Engineer: The target is 2-isopropylmalate synthase from Actinomycetota, possibly just one domain of it: MSETLTLTLEPRGPAGAFVLSDEQVAAVGGGRKAFPVRVTVNGVTLPLRLARMGGENMIGLARAAREQAGVTIGAAYEVNIAAEDGFRAVEVPDDLAAALATDDKARTTFEAMAYSHRKEFVRWITEAKREATRTQRVAKTLEMLNSGEHR

The starting design is a 91-residue minibinder: DFFKELTKEEVKKLLKEFFKAPRKKLEEIIKLFDDKEKKEEIEDAFLFAFEFMSDQVDEVLEENPNMTLKELQELEKYFFKFMEEFIKEFQ

How does it sit?

Analyst: All structures and binding outcomes here are computed, not measured. The binder lies against the target mainly through helix 2. Its F48 and F52 cover the target's M53 and M58, and Y78 and F82 on helix 3 also reach M53. Acidic binder residues pair with target arginines: D44 with R49 and R88, E51 with R49, and E59 with R63 and R66. The binder's E41 hydrogen-bonds to the backbone of target K33.

Engineer: What do P22E in helix 1 and E71T in helix 3 do?

Analyst: They give a better predicted binder, which becomes the parent. Neither position has a steady target contact before or after, so the effect is probably indirect. The pose shifts, bringing binder F48 against target L50, and binder F86 against target K33 and A34.

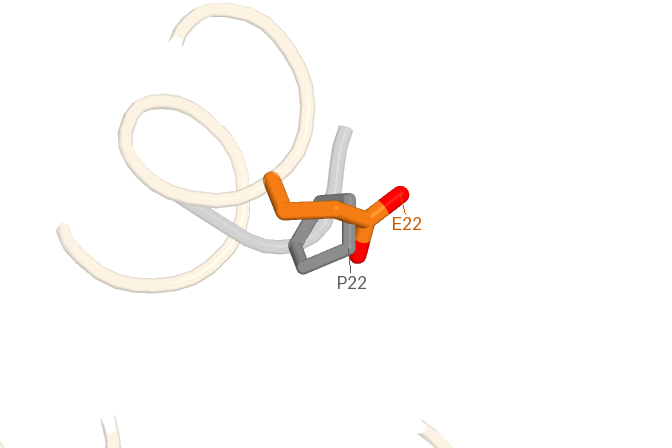
P22E, with the old side chain gray and the new one orange; target residues are blue in close-ups, but none is near enough here. Here and below, any dashes link polar atoms that lie close in one sampled model; the text counts only contacts that most of the models share.

Engineer: How about F19Y in helix 1 with Q56F in helix 2?

Analyst: That candidate is a poorer predicted binder. Position 19 stays clear of the target, and F56 rests on target P14 as the glutamine does. Binder F52 loses target M58, but the contacts offer no clear explanation.

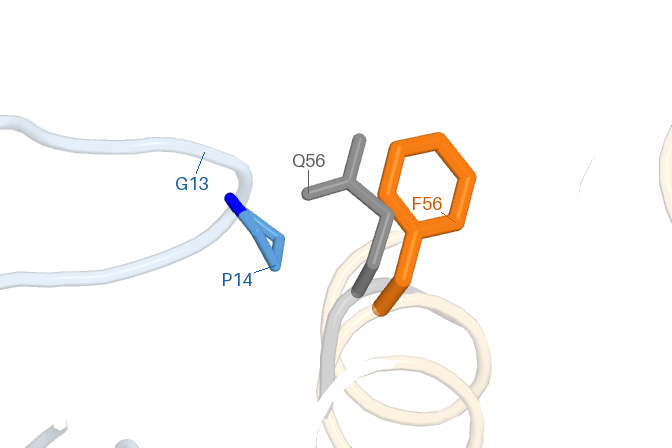
Q56F beside target G13 and P14.

Engineer: And F19Y with E59D, also on helix 2?

Analyst: Again the parent is the better predicted binder. Aspartate keeps the salt bridges to target R63 and R66 and still touches P14, but loses packing against A15 and R63, plausibly because it is shorter. The pose shifts, and binder F52 again leaves target M58. Since both candidates carry F19Y, it could be contributing.

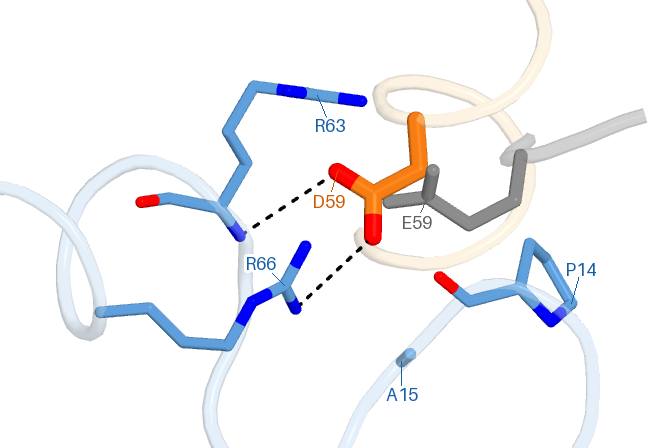
E59D with target P14, A15, R63 and R66.

Engineer: What if F50Y and F86Y add hydroxyls on helices 2 and 3?

Analyst: The result is a poorer predicted binder. Y86 keeps the phenylalanine's contact with target K33 and A34 and adds hydrogen bonds to their backbone, while position 50 remains unengaged. The pose shifts, and the added bonds bring no net benefit.

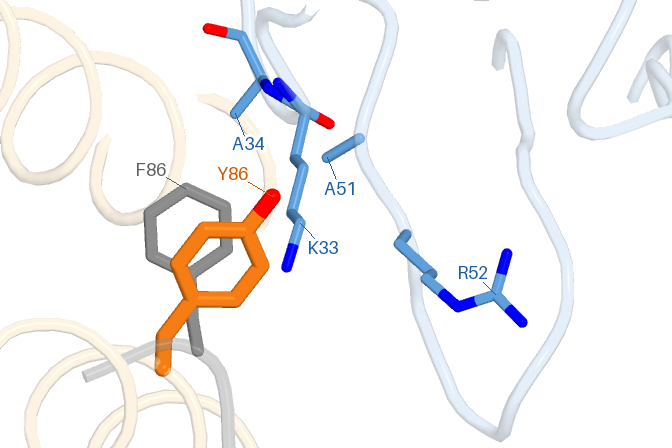
F86Y near target K33, A34, A51 and R52.

Engineer: How do E41L and F50H fare?

Analyst: They make a far poorer predicted binder, with no reliable placement on the target. In the parent, E41 lies against target R32 and A34 and bonds to the K33 backbone. Leucine's side chain cannot hydrogen-bond, though histidine at 50 might also disturb the binder's own packing.

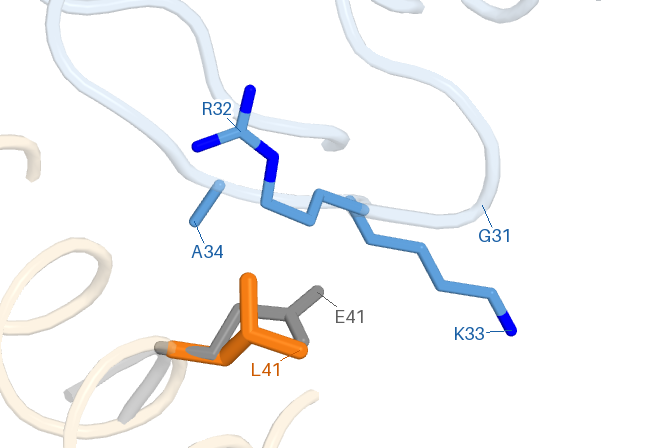
E41L beside the target stretch from G31 to A34.

Engineer: What about F48Y with E59P?

Analyst: This is also a far poorer predicted binder, and its position is uncertain. The parent's F48 sits among target R49, L50, A51, M53 and M58, where a hydroxyl may be hard to bury. Proline at 59 removes the charge that pairs with target R63 and R66 and tends to break helices. Either mutation could be responsible.

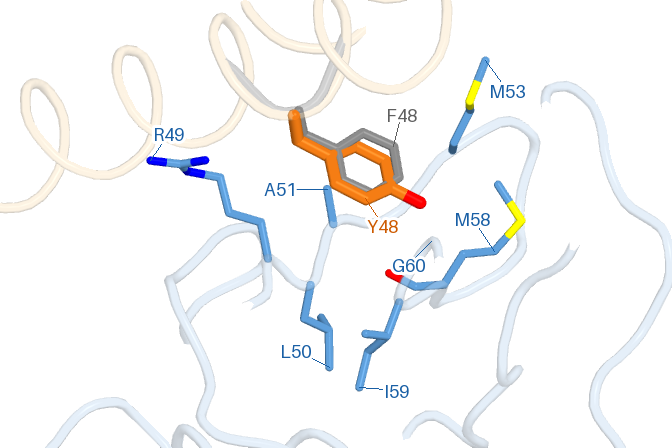
F48Y among target R49, L50, A51, M53 and M58.

Engineer: Suppose we take K16Y in helix 1 and A45L in helix 2.

Analyst: We get a poorer predicted binder. Y16 newly reaches target A98 and A99, and L45 presses on target A34, which the alanine only grazes. However, binder E41, F48 and F86 lose target R32, L50 and K33, respectively. The extra bulk may trade useful contacts for less useful ones.

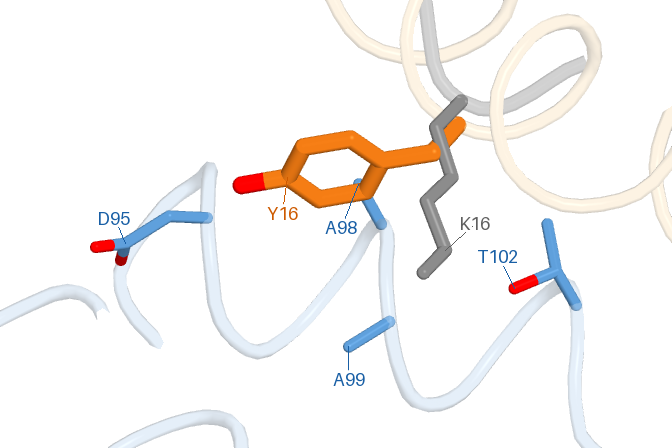
K16Y facing target D95, A98, A99 and T102.

Engineer: Does the conservative pair E41D and D55N change anything?

Analyst: Yes, the candidate is a poorer predicted binder. D41 keeps the bond to the target's K33 backbone and forms a salt bridge with R32, but loses A34. N55 touches target A62 as the aspartate does. The pose shifts and binder E37 and E40 also engage target R32, so more contact with that arginine is apparently not enough.

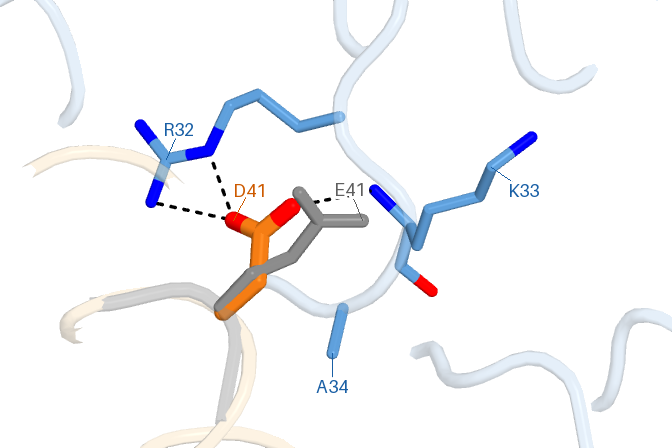
E41D with target R32, K33 and A34.

Engineer: And L15V in helix 1 with E51N in helix 2?

Analyst: A poorer predicted binder comes out of that pair. V15 picks up target T102, but the short, neutral N51 only brushes target R49, R107 and E111. Losing the glutamate's salt bridge to R49 is a plausible cost, although it is not isolated.

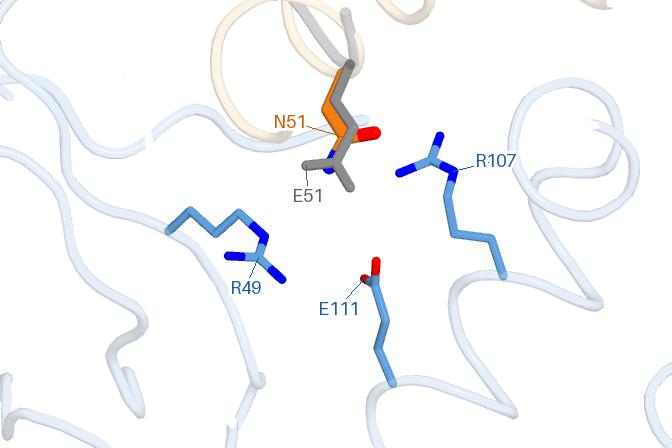
E51N near target R49, R107 and E111.

Engineer: What happens with E59R and, on helix 3, E89R?

Analyst: The candidate is a far poorer predicted binder and has no dependable pose. In the parent, E59 pairs with target R63 and R66, and E89 with target K33. Both mutations put positive charge opposite positive charge, so repulsion is a likely reason.

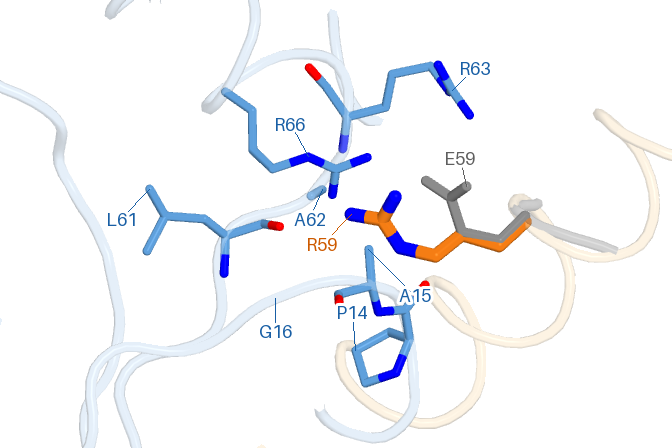
E59R near target P14, A15, R63 and R66.

Engineer: How about E41F with Y78K?

Analyst: Those yield a far poorer predicted binder, with no trustworthy arrangement on the target. A bulky ring replaces the glutamate that bonds to the target's K33 backbone, and a charged chain replaces the ring lying on target M53. Their effects cannot be separated.

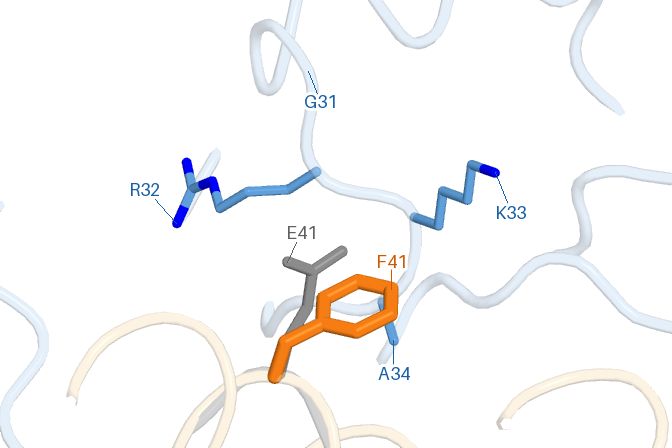
E41F beside target G31, R32, K33 and A34.

Engineer: What if F19L and F52I swap two rings for aliphatic side chains?

Analyst: That makes a far poorer predicted binder, whose docking is unresolved. The parent's F52 covers target M53 and M58, and the smaller, beta-branched isoleucine may fill that space badly. F19 has no steady target contact in this parent, but could matter for the binder's fold.

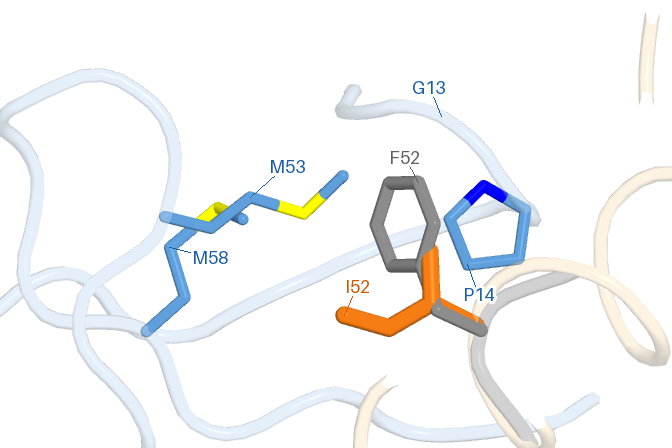
F52I with target G13, P14, M53 and M58.

Engineer: And E62V in helix 2 with F82K in helix 3?

Analyst: This candidate is a better predicted binder and takes over as the parent. V62 lies against target R63 and K82 against target M53, just as the old residues do; lysine's long hydrocarbon stem can suit a methionine. The rearrangement is elsewhere. Binder F48 trades target L50 for I59, and binder F52 moves from target M53 and M58 to A15 and G60. The rings may be better seated, but neither mutation alone can take the credit.

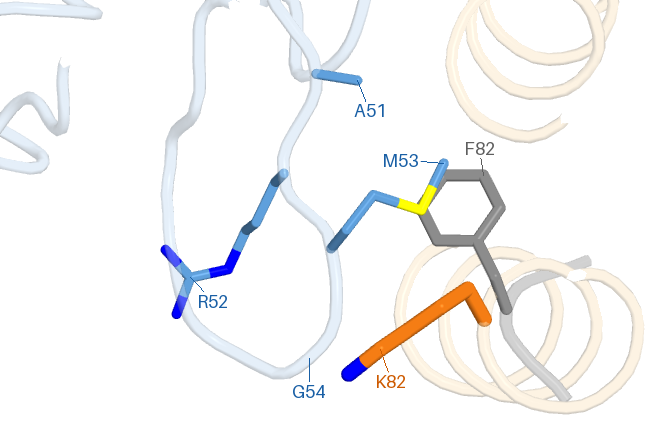
F82K beside target A51, R52, M53 and G54.

Engineer: On that parent, what do E41M and E89S do?

Analyst: The candidate is about as good a predicted binder, so the parent stays. M41 gives up the bond to the target's K33 backbone but lies along R32 and K33. S89 exchanges the glutamate's salt bridge, now with target R52, for a hydrogen bond to K33. Here, then, position 41 needs neither its charge nor that backbone bond, and a long, flexible side chain may suffice.

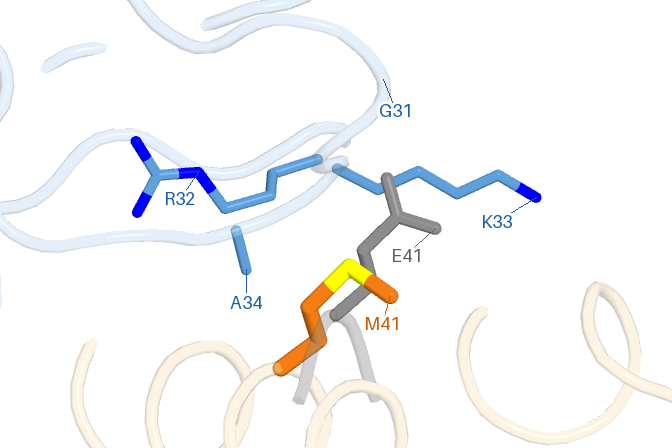
E41M along target G31, R32, K33 and A34.

Engineer: What about the neighboring mutations E40Y and E41T?

Analyst: Together they give a far poorer predicted binder that cannot be placed with confidence. The parent's E40 rests against target R88 and bonds to it through the backbone, while E41 reaches target R32 and K33. Threonine may be too short to follow, and two acids disappear from a basic region.

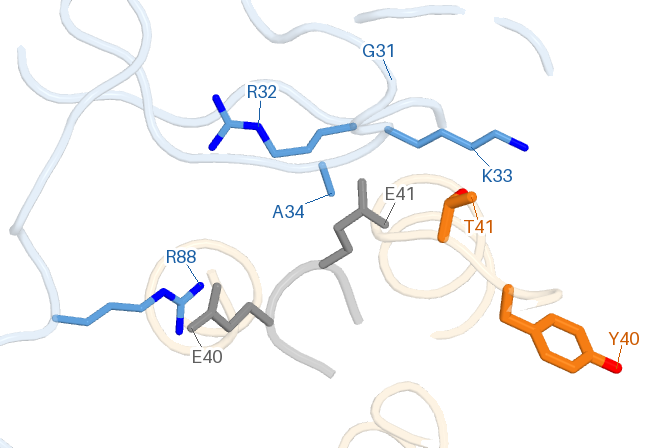
E40Y and E41T near target R32, K33, A34 and R88.

Engineer: How does R23S in helix 1 with F48I fare?

Analyst: It is a far poorer predicted binder. S23 loses the arginine's salt bridge to target D94. I48 keeps target R49, A51 and M53 but falls short of M58 and I59, and binder F52 loses target A15. A less well filled hydrophobic center and the missing charge pair may both contribute.

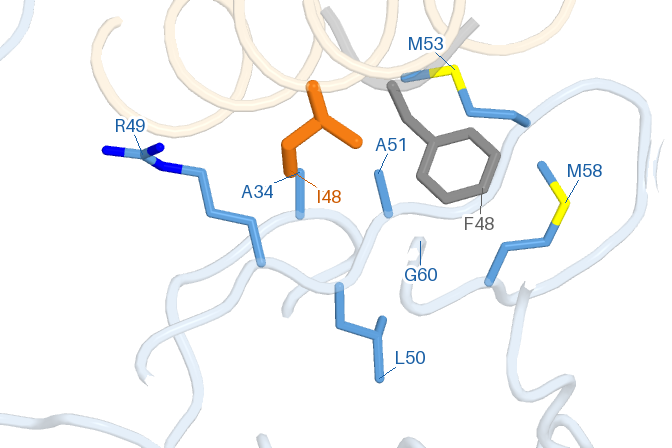
F48I among target R49, A51, M53 and M58.

Engineer: And K16Y combined with E59K?

Analyst: That too is a far poorer predicted binder, without a credible pose. The parent's K16 only skims target A98, A99 and T102, whereas K59 would set a positive charge against target R63 and R66. K16Y still allows a pose in the earlier candidate, which points toward E59K, though the parents differ.

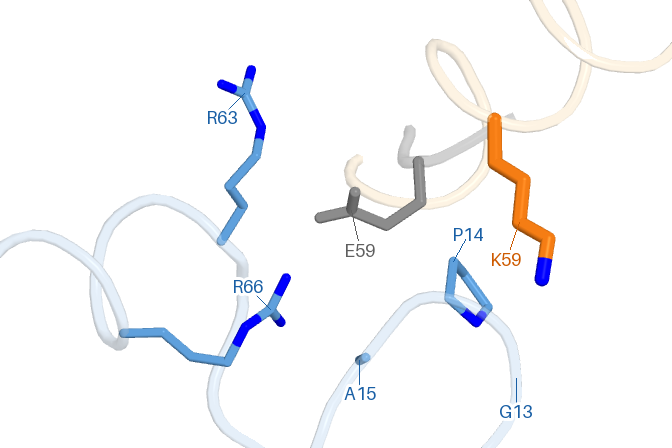
E59K near target P14, A15, R63 and R66.

Engineer: What about S54K in helix 2 and Q91R at the C-terminus?

Analyst: As a predicted binder it is roughly level with the parent, which is kept. K54 settles against target A101 and T102, which the serine hardly reaches, and pairs with target D104. R91 stays off the target, like the glutamine. Binder F52 loses target A15, perhaps offsetting the gains.

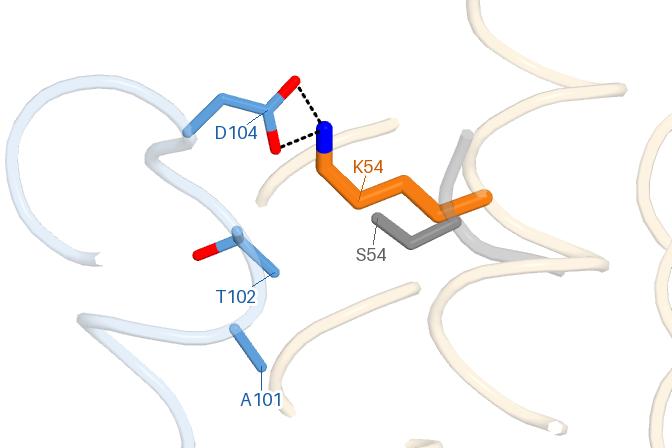
S54K with target A101, T102 and D104.

Engineer: Which design is best overall?

Analyst: The one carrying P22E, E71T, E62V and F82K, a far better predicted binder than the start, with a confidently modelled interface: DFFKELTKEEVKKLLKEFFKAERKKLEEIIKLFDDKEKKEEIEDAFLFAFEFMSDQVDEVLVENPNMTLKTLQELEKYFFKKMEEFIKEFQ

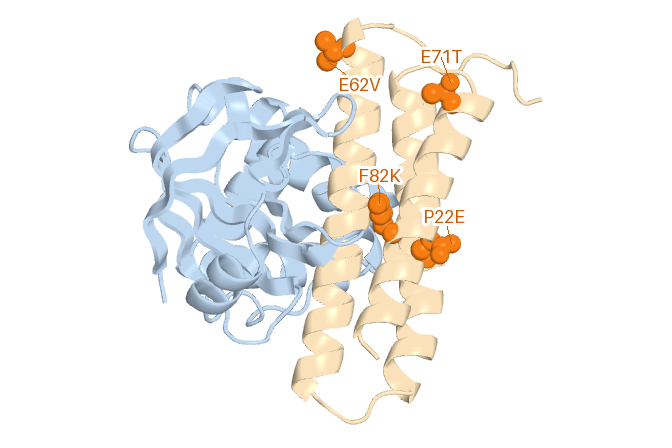
The final complex, with the target pale blue, the binder pale orange and the side chains that differ from the start as orange spheres.

Engineer: So what does this target want from a binder?

Analyst: The predictions favor a helix with an aromatic center flanked by acids, though paired mutations make single-position lessons tentative. Binder F48 fills the target patch around A51, M53, M58 and I59, and F52 sits by R12, A15 and G60. Around them, binder D44 pairs with target R49 and R88, E51 with R49 and R107, and E59 with R63 and R66. Position 41 suits a long, flexible side chain, glutamate or methionine, beside target R32 and K33.

On helix 3, F86 lies against target K33, A34 and M53, while valine at 62 and lysine at 82 are favored as a pair. Helix 1 adds F19 against target A97, A98 and A101, and R23 paired with target D94.

The predictions argue against positive charge or proline at 59, shortening the side chains at 41, 51 or 59, leucine or phenylalanine at 41, and isoleucine in place of either central ring. Extra contacts at the edges do not by themselves improve predicted binding.